Minibinder mutations against a cyanobacterial ubiquinone biosynthesis protein

The target is a ubiquinone biosynthesis protein from Cyanobacteriota, possibly a single domain of it. Its site is a largely helical surface of leucines and aromatic residues, with several arginines among them.

Target sequence: MDSTLTSPAPLIPPVLKLLDRLSDAAGVSVPAFVDLADLRQLPPGSLGRAWAELLDAAQLSPFTGGPRRKQLHDGVHLLTGYGTDPMGEAEVQAFLLGAKFHPAQLALGLGTLRLIHRQVTRFPLMQTEIRDRLWAAYQRGRAAKFDVDQWQPETQWHLSLSEVRASFRLEPAPRQQSHADGRYSATTNYES

Starting minibinder, 64 residues: MSLSEELDMAFFDFIVESLLKMDDEIEEVLRSGGGDAEEKVKEIVERYARKMRKQSEIHEKLSS

Computed backbone of the complex, before any changes:
Amino acid sequence: MDSTLTSPAPLIPPVLKLLDRLSDAAGVSVPAFVDLADLRQLPPGSLGRAWAELLDAAQLSPFTGGPRRKQLHDGVHLLTGYGTDPMGEAEVQAFLLGAKFHPAQLALGLGTLRLIHRQVTRFPLMQTEIRDRLWAAYQRGRAAKFDVDQWQPETQWHLSLSEVRASFRLEPAPRQQSHADGRYSATTNYES
Amino acid sequence: MSLSEELDMAFFDFIVESLLKMDDEIEEVLRSGGGDAEEKVKEIVERYARKMRKQSEIHEKLSS
Repeated sequence: MDSTLTSPAPLIPPVLKLLDRLSDAAGVSVPAFVDLADLRQLPPGSLGRAWAELLDAAQLSPFTGGPRRKQLHDGVHLLTGYGTDPMGEAEVQAFLLGAKFHPAQLALGLGTLRLIHRQVTRFPLMQTEIRDRLWAAYQRGRAAKFDVDQWQPETQWHLSLSEVRASFRLEPAPRQQSHADGRYSATTNYES
Repeated sequence: MSLSEELDMAFFDFIVESLLKMDDEIEEVLRSGGGDAEEKVKEIVERYARKMRKQSEIHEKLSS
């Protein structure tokens, strides 16, 4: 899945590519465990249905294979409710750091910090908000009982999303000011 | 703020600061443009990863 084709600008800086390789070092490619057509047919409110709705709302396709950790990533957004914008990705990384340290966090953490660093240096009040949101996400991870490497959502498709969140001791995310529209907080925001 | 929350905040701040410092070192290597840039970046990443893992272990012991 190399997207370094004829683009006039580098798609990924060398450091992010190296970090991505390091985060995948032990990862073995496995078959896709998400079948979008099947998940769409599950009852509303179930984990599987919510996963399908997340992908459909974001106009994303599930992975067709690859390391399990990468295939689970959308599910972490679903469970936590953090968005897919750079800040939401940073919140997912802070949450995972709180739950359990992972080397994969270096690549995504650095990438998202680079994206928001520019905003921090231009808008000092934004710096406080960014830190507060990341700190809250980290604390939520510390309170949770979640290990993404052990998560098998394919055995839980029919459970309600609420039941799955409760099983991991996921507290409701503090609502950002009108950032999420309020349904599942997991809705990705491609309409920005 | 409880002691547990203070320890968590200190660890969180350490990680964020470490990532920013790591990025600064990497940018300097890339700016210098040497032919061994990838090897130097790999060394920087491994060094900061070791520091962060060590601090994570200390933090978990203090928090248990």

Every structure and binding outcome here is computed rather than measured. Each mutant is built on and compared with the template, the best design so far. Mutations are always in the binder, and target residues are labelled as such.

1. E5→L, V16→P and I26→L all fall in helix 1. E5 grazes target W135 and Q139, V16 has no steady partner, and I26 rests on target V15. With these mutations, the binder's predicted hold loosens sharply. No reliable pose emerges. Proline may disrupt the helix, but its effect is not isolated.

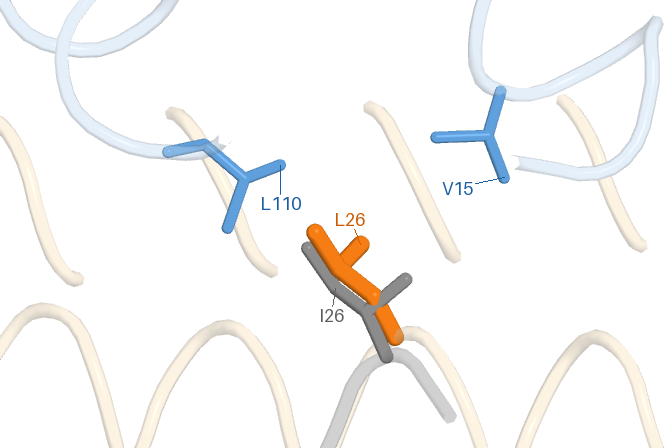
I26→L near target V15 and L110, with the old side chain gray, the new one orange and target residues blue. Each close-up shows one of several predicted models, with close polar atoms joined by dashes; some don't hold up in repeat predictions, and the text doesn't count them.

2. D8→V and F12→I alter helix 1, where both old residues lie against target W135 and Y138. D8 also pairs with target R142, and F12 reaches target L134. Our model suggests that the pair severely hinders recognition. The binder cannot be placed with confidence. Losing a charge and a broad aromatic face could each contribute.

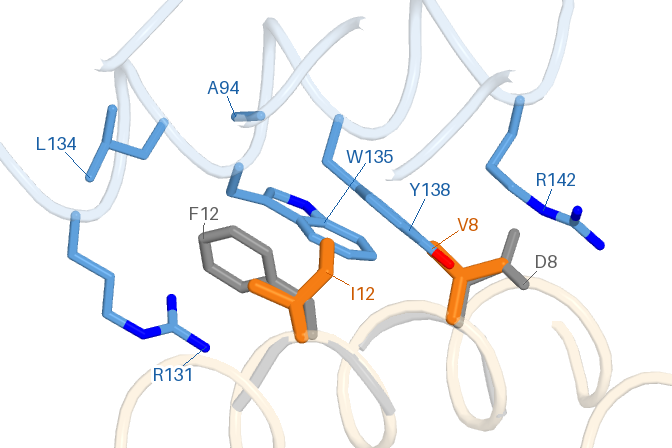
F12→I and D8→V, overlaid on the template pose near target W135, Y138 and R142.

3. D23→Q, V41→M and M52→I span both helices. D23 touches target L110 and salt-bridges to target R114, V41 meets target L18, and M52 meets target F101 and L106. Predicted classification: strongly affinity-reducing. No dependable pose is found, so the cause remains unresolved.

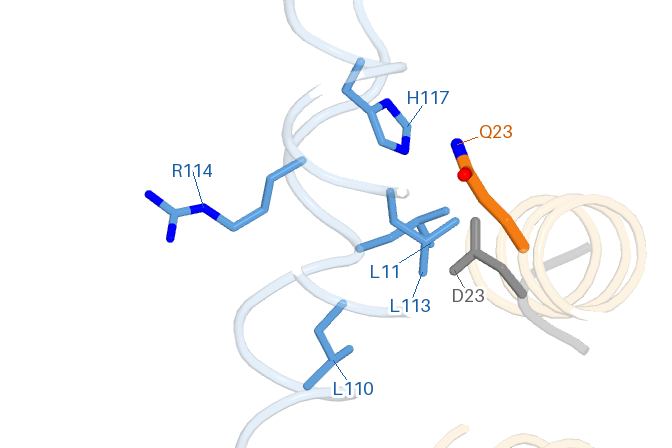
D23→Q beside target L110, L113 and R114.

4. R53→Q changes a helix 2 residue that only brushes target F101 and P103. Relative to the template, it is predicted to benefit binding, and it is carried forward. Q53 settles against target F101. A shorter, neutral side chain probably suits this nonpolar loop patch better than a charged one.

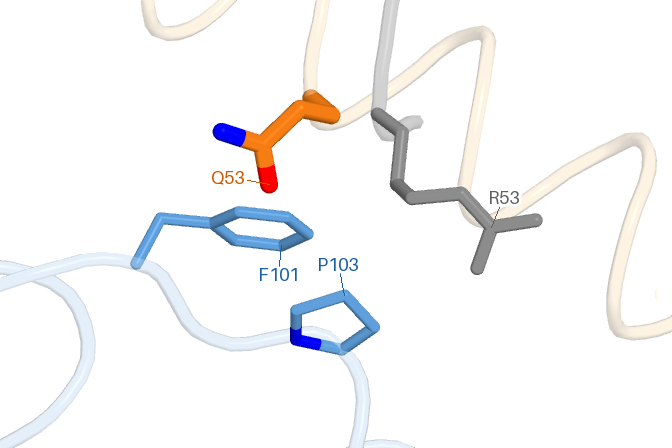
R53→Q beside target F101 and P103.

5. M9→K and E17→D sit in helix 1, where M9 leans on target W135 and E17 has no lasting contact. Swap them in and the design ends up a stronger predicted binder, becoming the template. K9 keeps the tryptophan contact, D17 forms a salt bridge with target R131, and binder V16 now touches that arginine too. Better engagement of target R131 may explain the gain, though neither mutation is tested alone.

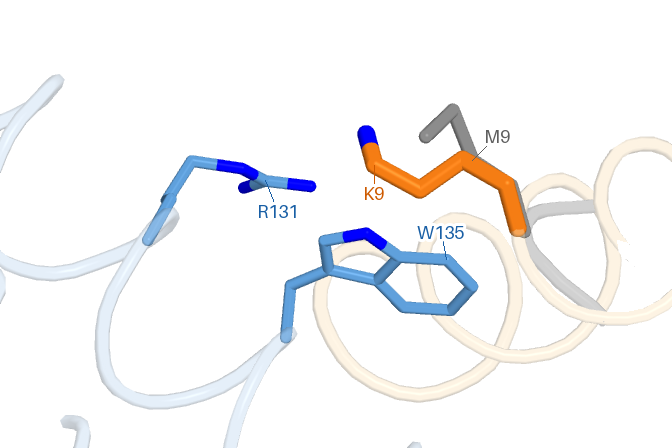
M9→K near target R131 and W135.

6. L19→F, E27→H and E60→Y replace a contact with target L113 and salt bridges to target R114 and R142, respectively. With them, the modelled hold loosens, and the template stays. The pose shifts: F19 meets target L108 and G109, Y60 meets target F101, and H27 disengages. The lost salt bridges or the bulkier ring at position 19 could be responsible.

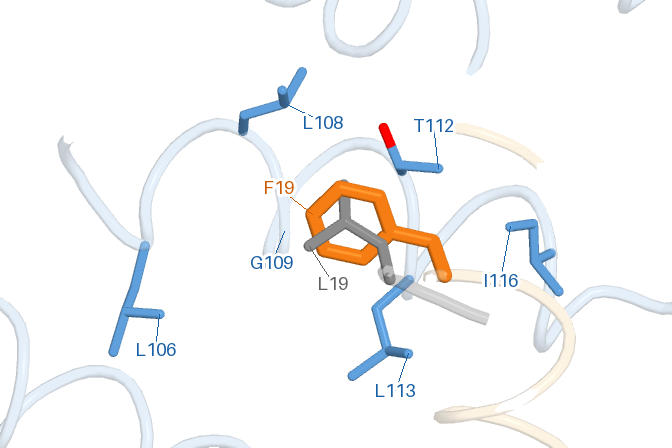
Binder L19→F near target L108, G109 and L113.

7. E5→R, K42→T and H59→G come together. E5 hydrogen-bonds to target Q139, K42 lies on target L22, and H59 skims target Y138 and R142. Our model suggests that the set hinders recognition. R5 and T42 make only faint contact, and G59 makes no steady one. The lost interactions may matter, as may glycine's tendency to destabilize helices.

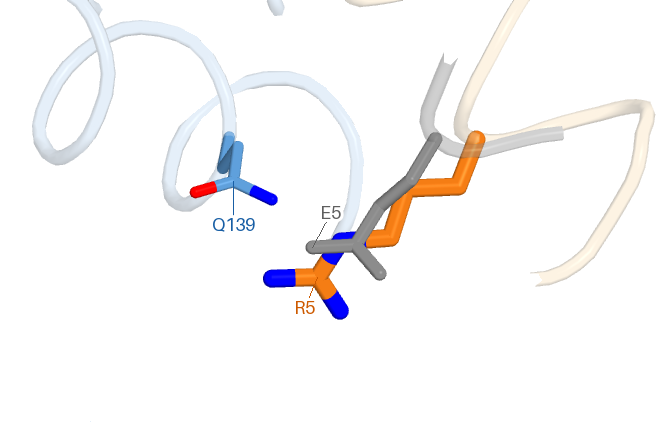
E5→R beside target Q139.

8. L19→M changes the helix 1 leucine resting on target L113. Predicted classification: roughly affinity-neutral, so the template keeps leucine. M19 reaches target L106, G109, L110 and L113, while binder V45 loses target L19. The flexible, nonpolar chain appears tolerated, but touching more residues brings no clear gain.

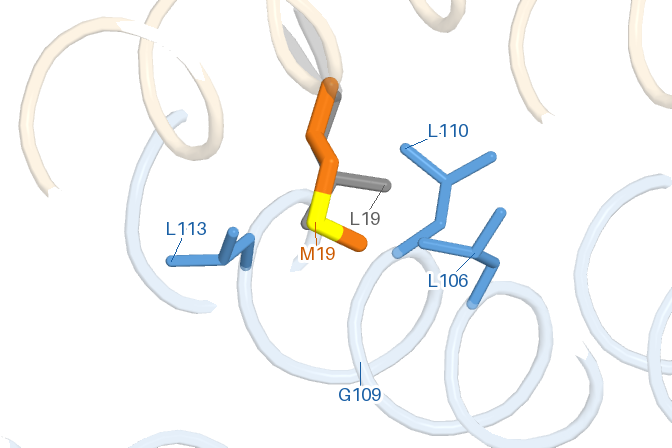
Binder L19→M among target L106, G109, L110 and L113.

9. K9→I, F12→E and D24→G alter helix 1. K9 contacts target W135, F12 nestles among target L134, W135 and Y138, and D24 grazes target H117. The combination is expected to be highly detrimental to binding. It yields no trustworthy pose. Placing a carboxylate in the nonpolar surroundings of F12 is a plausible cause, and glycine may add to the cost.

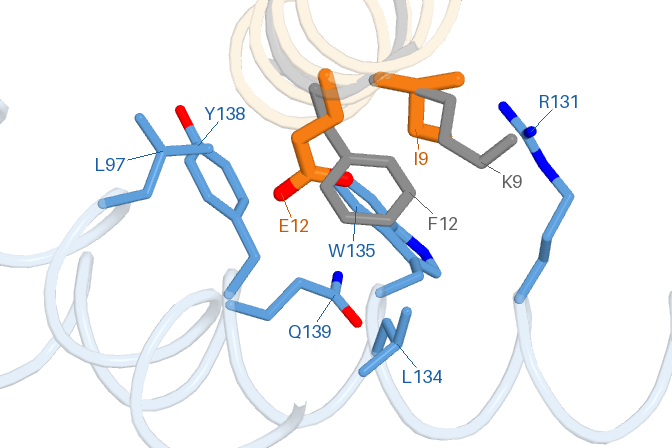
F12→E and K9→I, overlaid on the template pose near target L134, W135 and Y138.

10. K21→R, E27→N and S63→T involve both helices. K21 has no steady partner, E27 salt-bridges to target R114, and S63 just reaches target R142. Swap these in and the design is a stronger binder in the model, so all three are kept. N27 hydrogen-bonds to target R114 and T63 to target R142, while R21 stays unengaged. Neutral polar groups seem adequate partners here, although the credit cannot be divided.

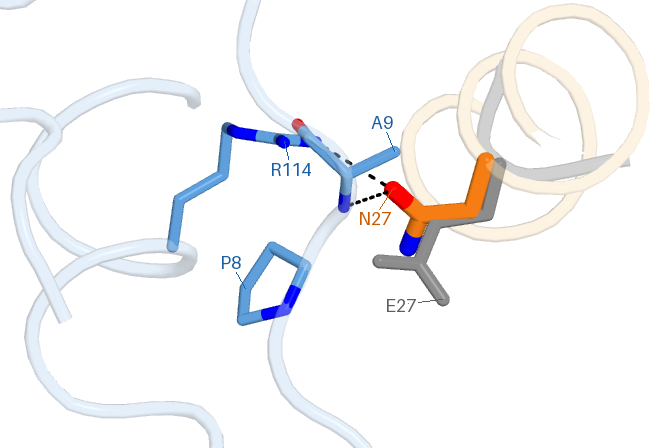
E27→N near target P8, A9 and R114, with the old binder overlaid on the new pose.

11. D8→E, F11→Y and N27→L lie along helix 1. D8 engages target W135, Y138 and R142, F11 contacts target L97 and Y138, and N27 hydrogen-bonds to target R114. With this set, the computed hold loosens greatly. E8 and Y11 retain their partners, and E8 adds a hydrogen bond to target Y138. L27 touches target R114 without bonding, and binder T63 loses its bond to target R142. These modest differences do not readily explain so large a drop.

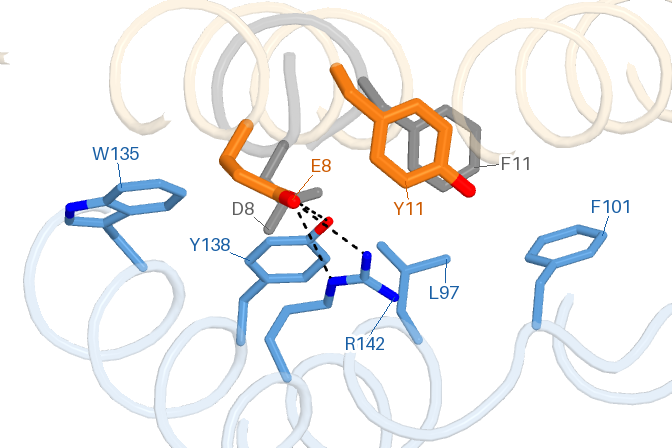
D8→E and F11→Y near target L97, W135, Y138 and R142.

12. M22→A, D23→Y and A49→L face the target's leucines. M22 and D23 touch target L110, D23 also pairs with target R114, and A49 scarcely reaches target L106. Our model suggests that the set enhances recognition, and it becomes the template. Y23 spreads over target L110, L113, R114 and H117, hydrogen-bonding to the histidine. L49 meets target P103 and L106, while A22 nearly loses contact. Broader nonpolar packing probably outweighs the lost salt bridge.

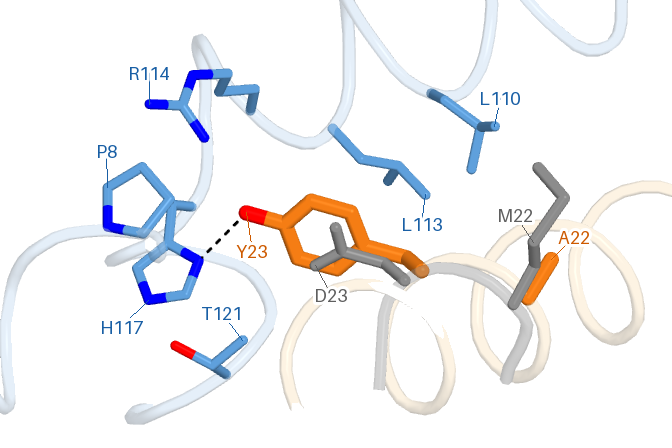
D23→Y and M22→A near target L110, L113, R114 and H117.

13. V16→E, D17→Q and M52→V affect two patches. V16 and D17 engage target R131 by packing and a salt bridge, respectively, and M52 lies on target F101 and L106. Predicted classification: strongly affinity-reducing. No convincing complex forms. E16 may be unable to replace the D17 salt bridge, and valine may lack methionine's reach.

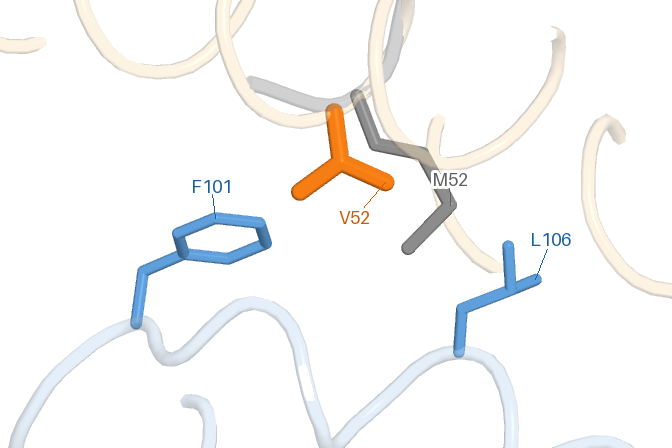
M52→V, overlaid on the template pose beside target F101 and L106.

14. F11→I, F12→M and N27→I alter helix 1. Both phenylalanines contact target Y138, F12 also meets target L134 and W135, and N27 bonds to the backbone of target A9. Relative to the template, the set is predicted to be very detrimental to binding. The binder's placement is uncertain. Removing both rings plausibly undoes the aromatic packing.

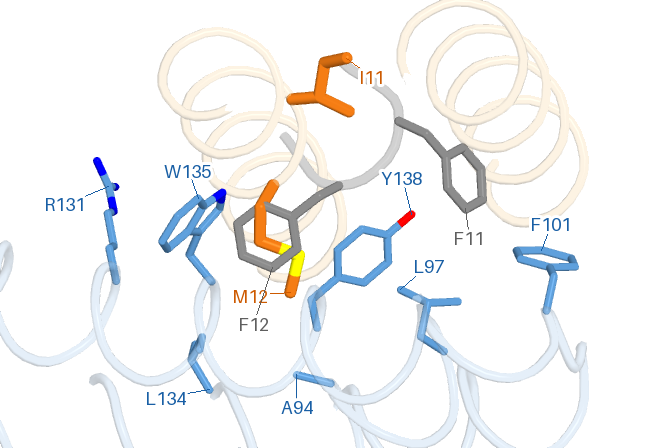
F12→M and F11→I near target L97, L134, W135 and Y138.

15. F11→M alone replaces a ring lying against target Y138. Swap it in and the design ends up a much weaker predicted binder. M11 hardly reaches that tyrosine. Binder D8 also loses it, and binder I15 loses target L97. The phenyl ring's shape therefore seems to support the packing of its neighbours as well as its own.

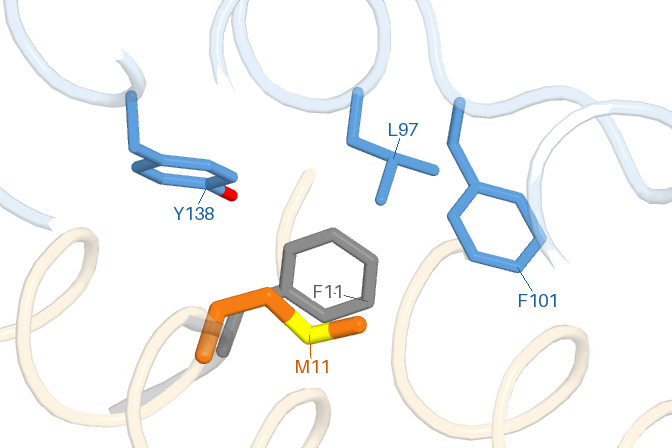
F11→M among target L97, F101 and Y138.

16. L19→R and L20→Q change adjacent helix 1 leucines, the first touching target L106 and G109 and the second target L113. With both, the predicted hold loosens markedly. In a shifted pose, R19 lies along target G109, L110 and L113, Q20 makes only glancing contacts, and binder F11 leaves target Y138. Charged and polar groups probably fit this leucine-rich surface poorly.

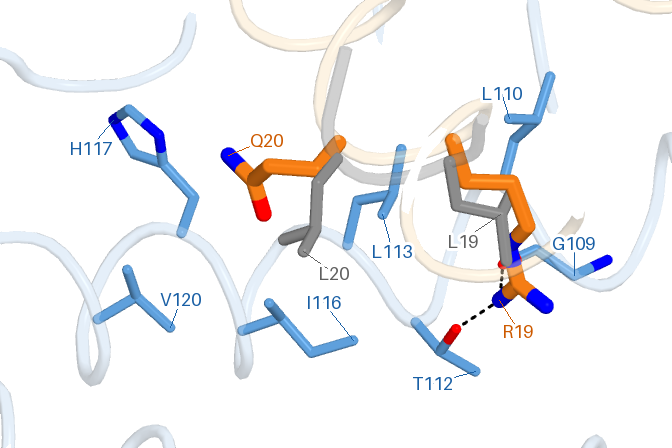
Binder L19→R and L20→Q near target G109, L110, L113 and H117.

17. E5→T, L30→F and R31→L sit toward the ends of helix 1. E5 hydrogen-bonds to target Q139, L30 contacts target A9, L11 and I12, and R31 brushes target A9. Our model suggests that the set hinders recognition, and it is not kept. T5 meets target W135, F30 turns to target V15, and L31 has no steady partner. Losing the loop packing, along with the bond from binder Y23 to target H117, may account for the decline.

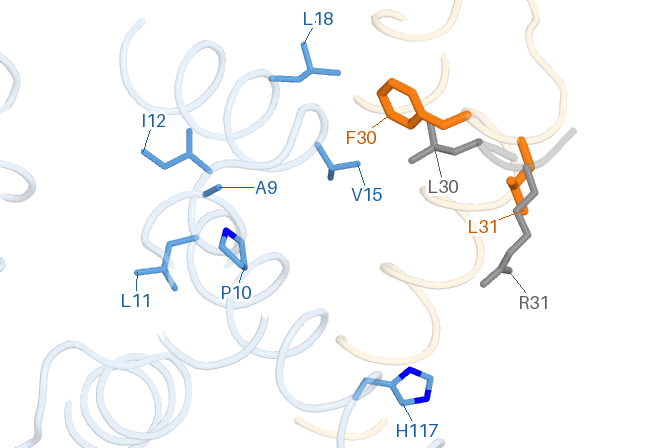
L30→F and R31→L near target A9, L11, I12 and V15.

The best design overall is mutant 12, predicted to bind far better than the start. It carries M9→K, E17→D, K21→R, M22→A, D23→Y, E27→N, A49→L, R53→Q and S63→T.

Final sequence: MSLSEELDKAFFDFIVDSLLRAYDEINEVLRSGGGDAEEKVKEIVERYLRKMQKQSEIHEKLTS

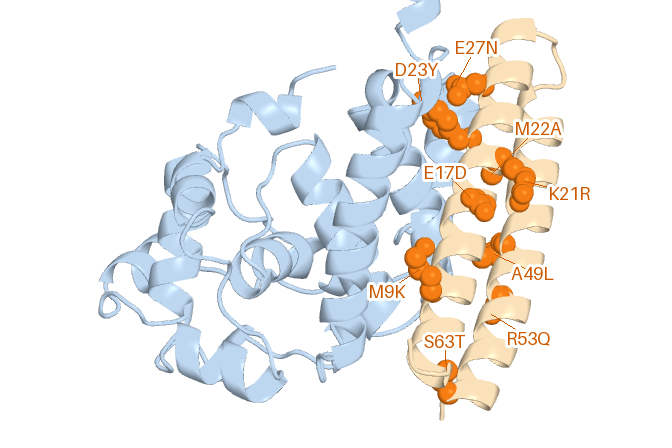
The final complex, with the target pale blue, the binder pale orange and side chains that differ from the start as orange spheres.

The predictions favor phenylalanines at binder positions 11 and 12, against the patch formed by target L134, W135 and Y138, with the most direct evidence for F11. Along target L106 to H117, they favor leucine or methionine at 19, leucine at 20 and tyrosine at 23. Binder L30 covers the target's N-terminal loop, while nonpolar L49 and M52 and neutral Q53 cover target F101, P103 and L106. Around this core, the favored design places acidic D13 and D17 at target R131, D8 and T63 at target R142, and E5 at target Q139.

The predictions argue against removing either phenyl ring, putting charge at 12 or 19, or introducing proline or glycine into the helices. Most of these preferences are inferred from combined mutations, since only R53→Q, L19→M and F11→M are tested alone.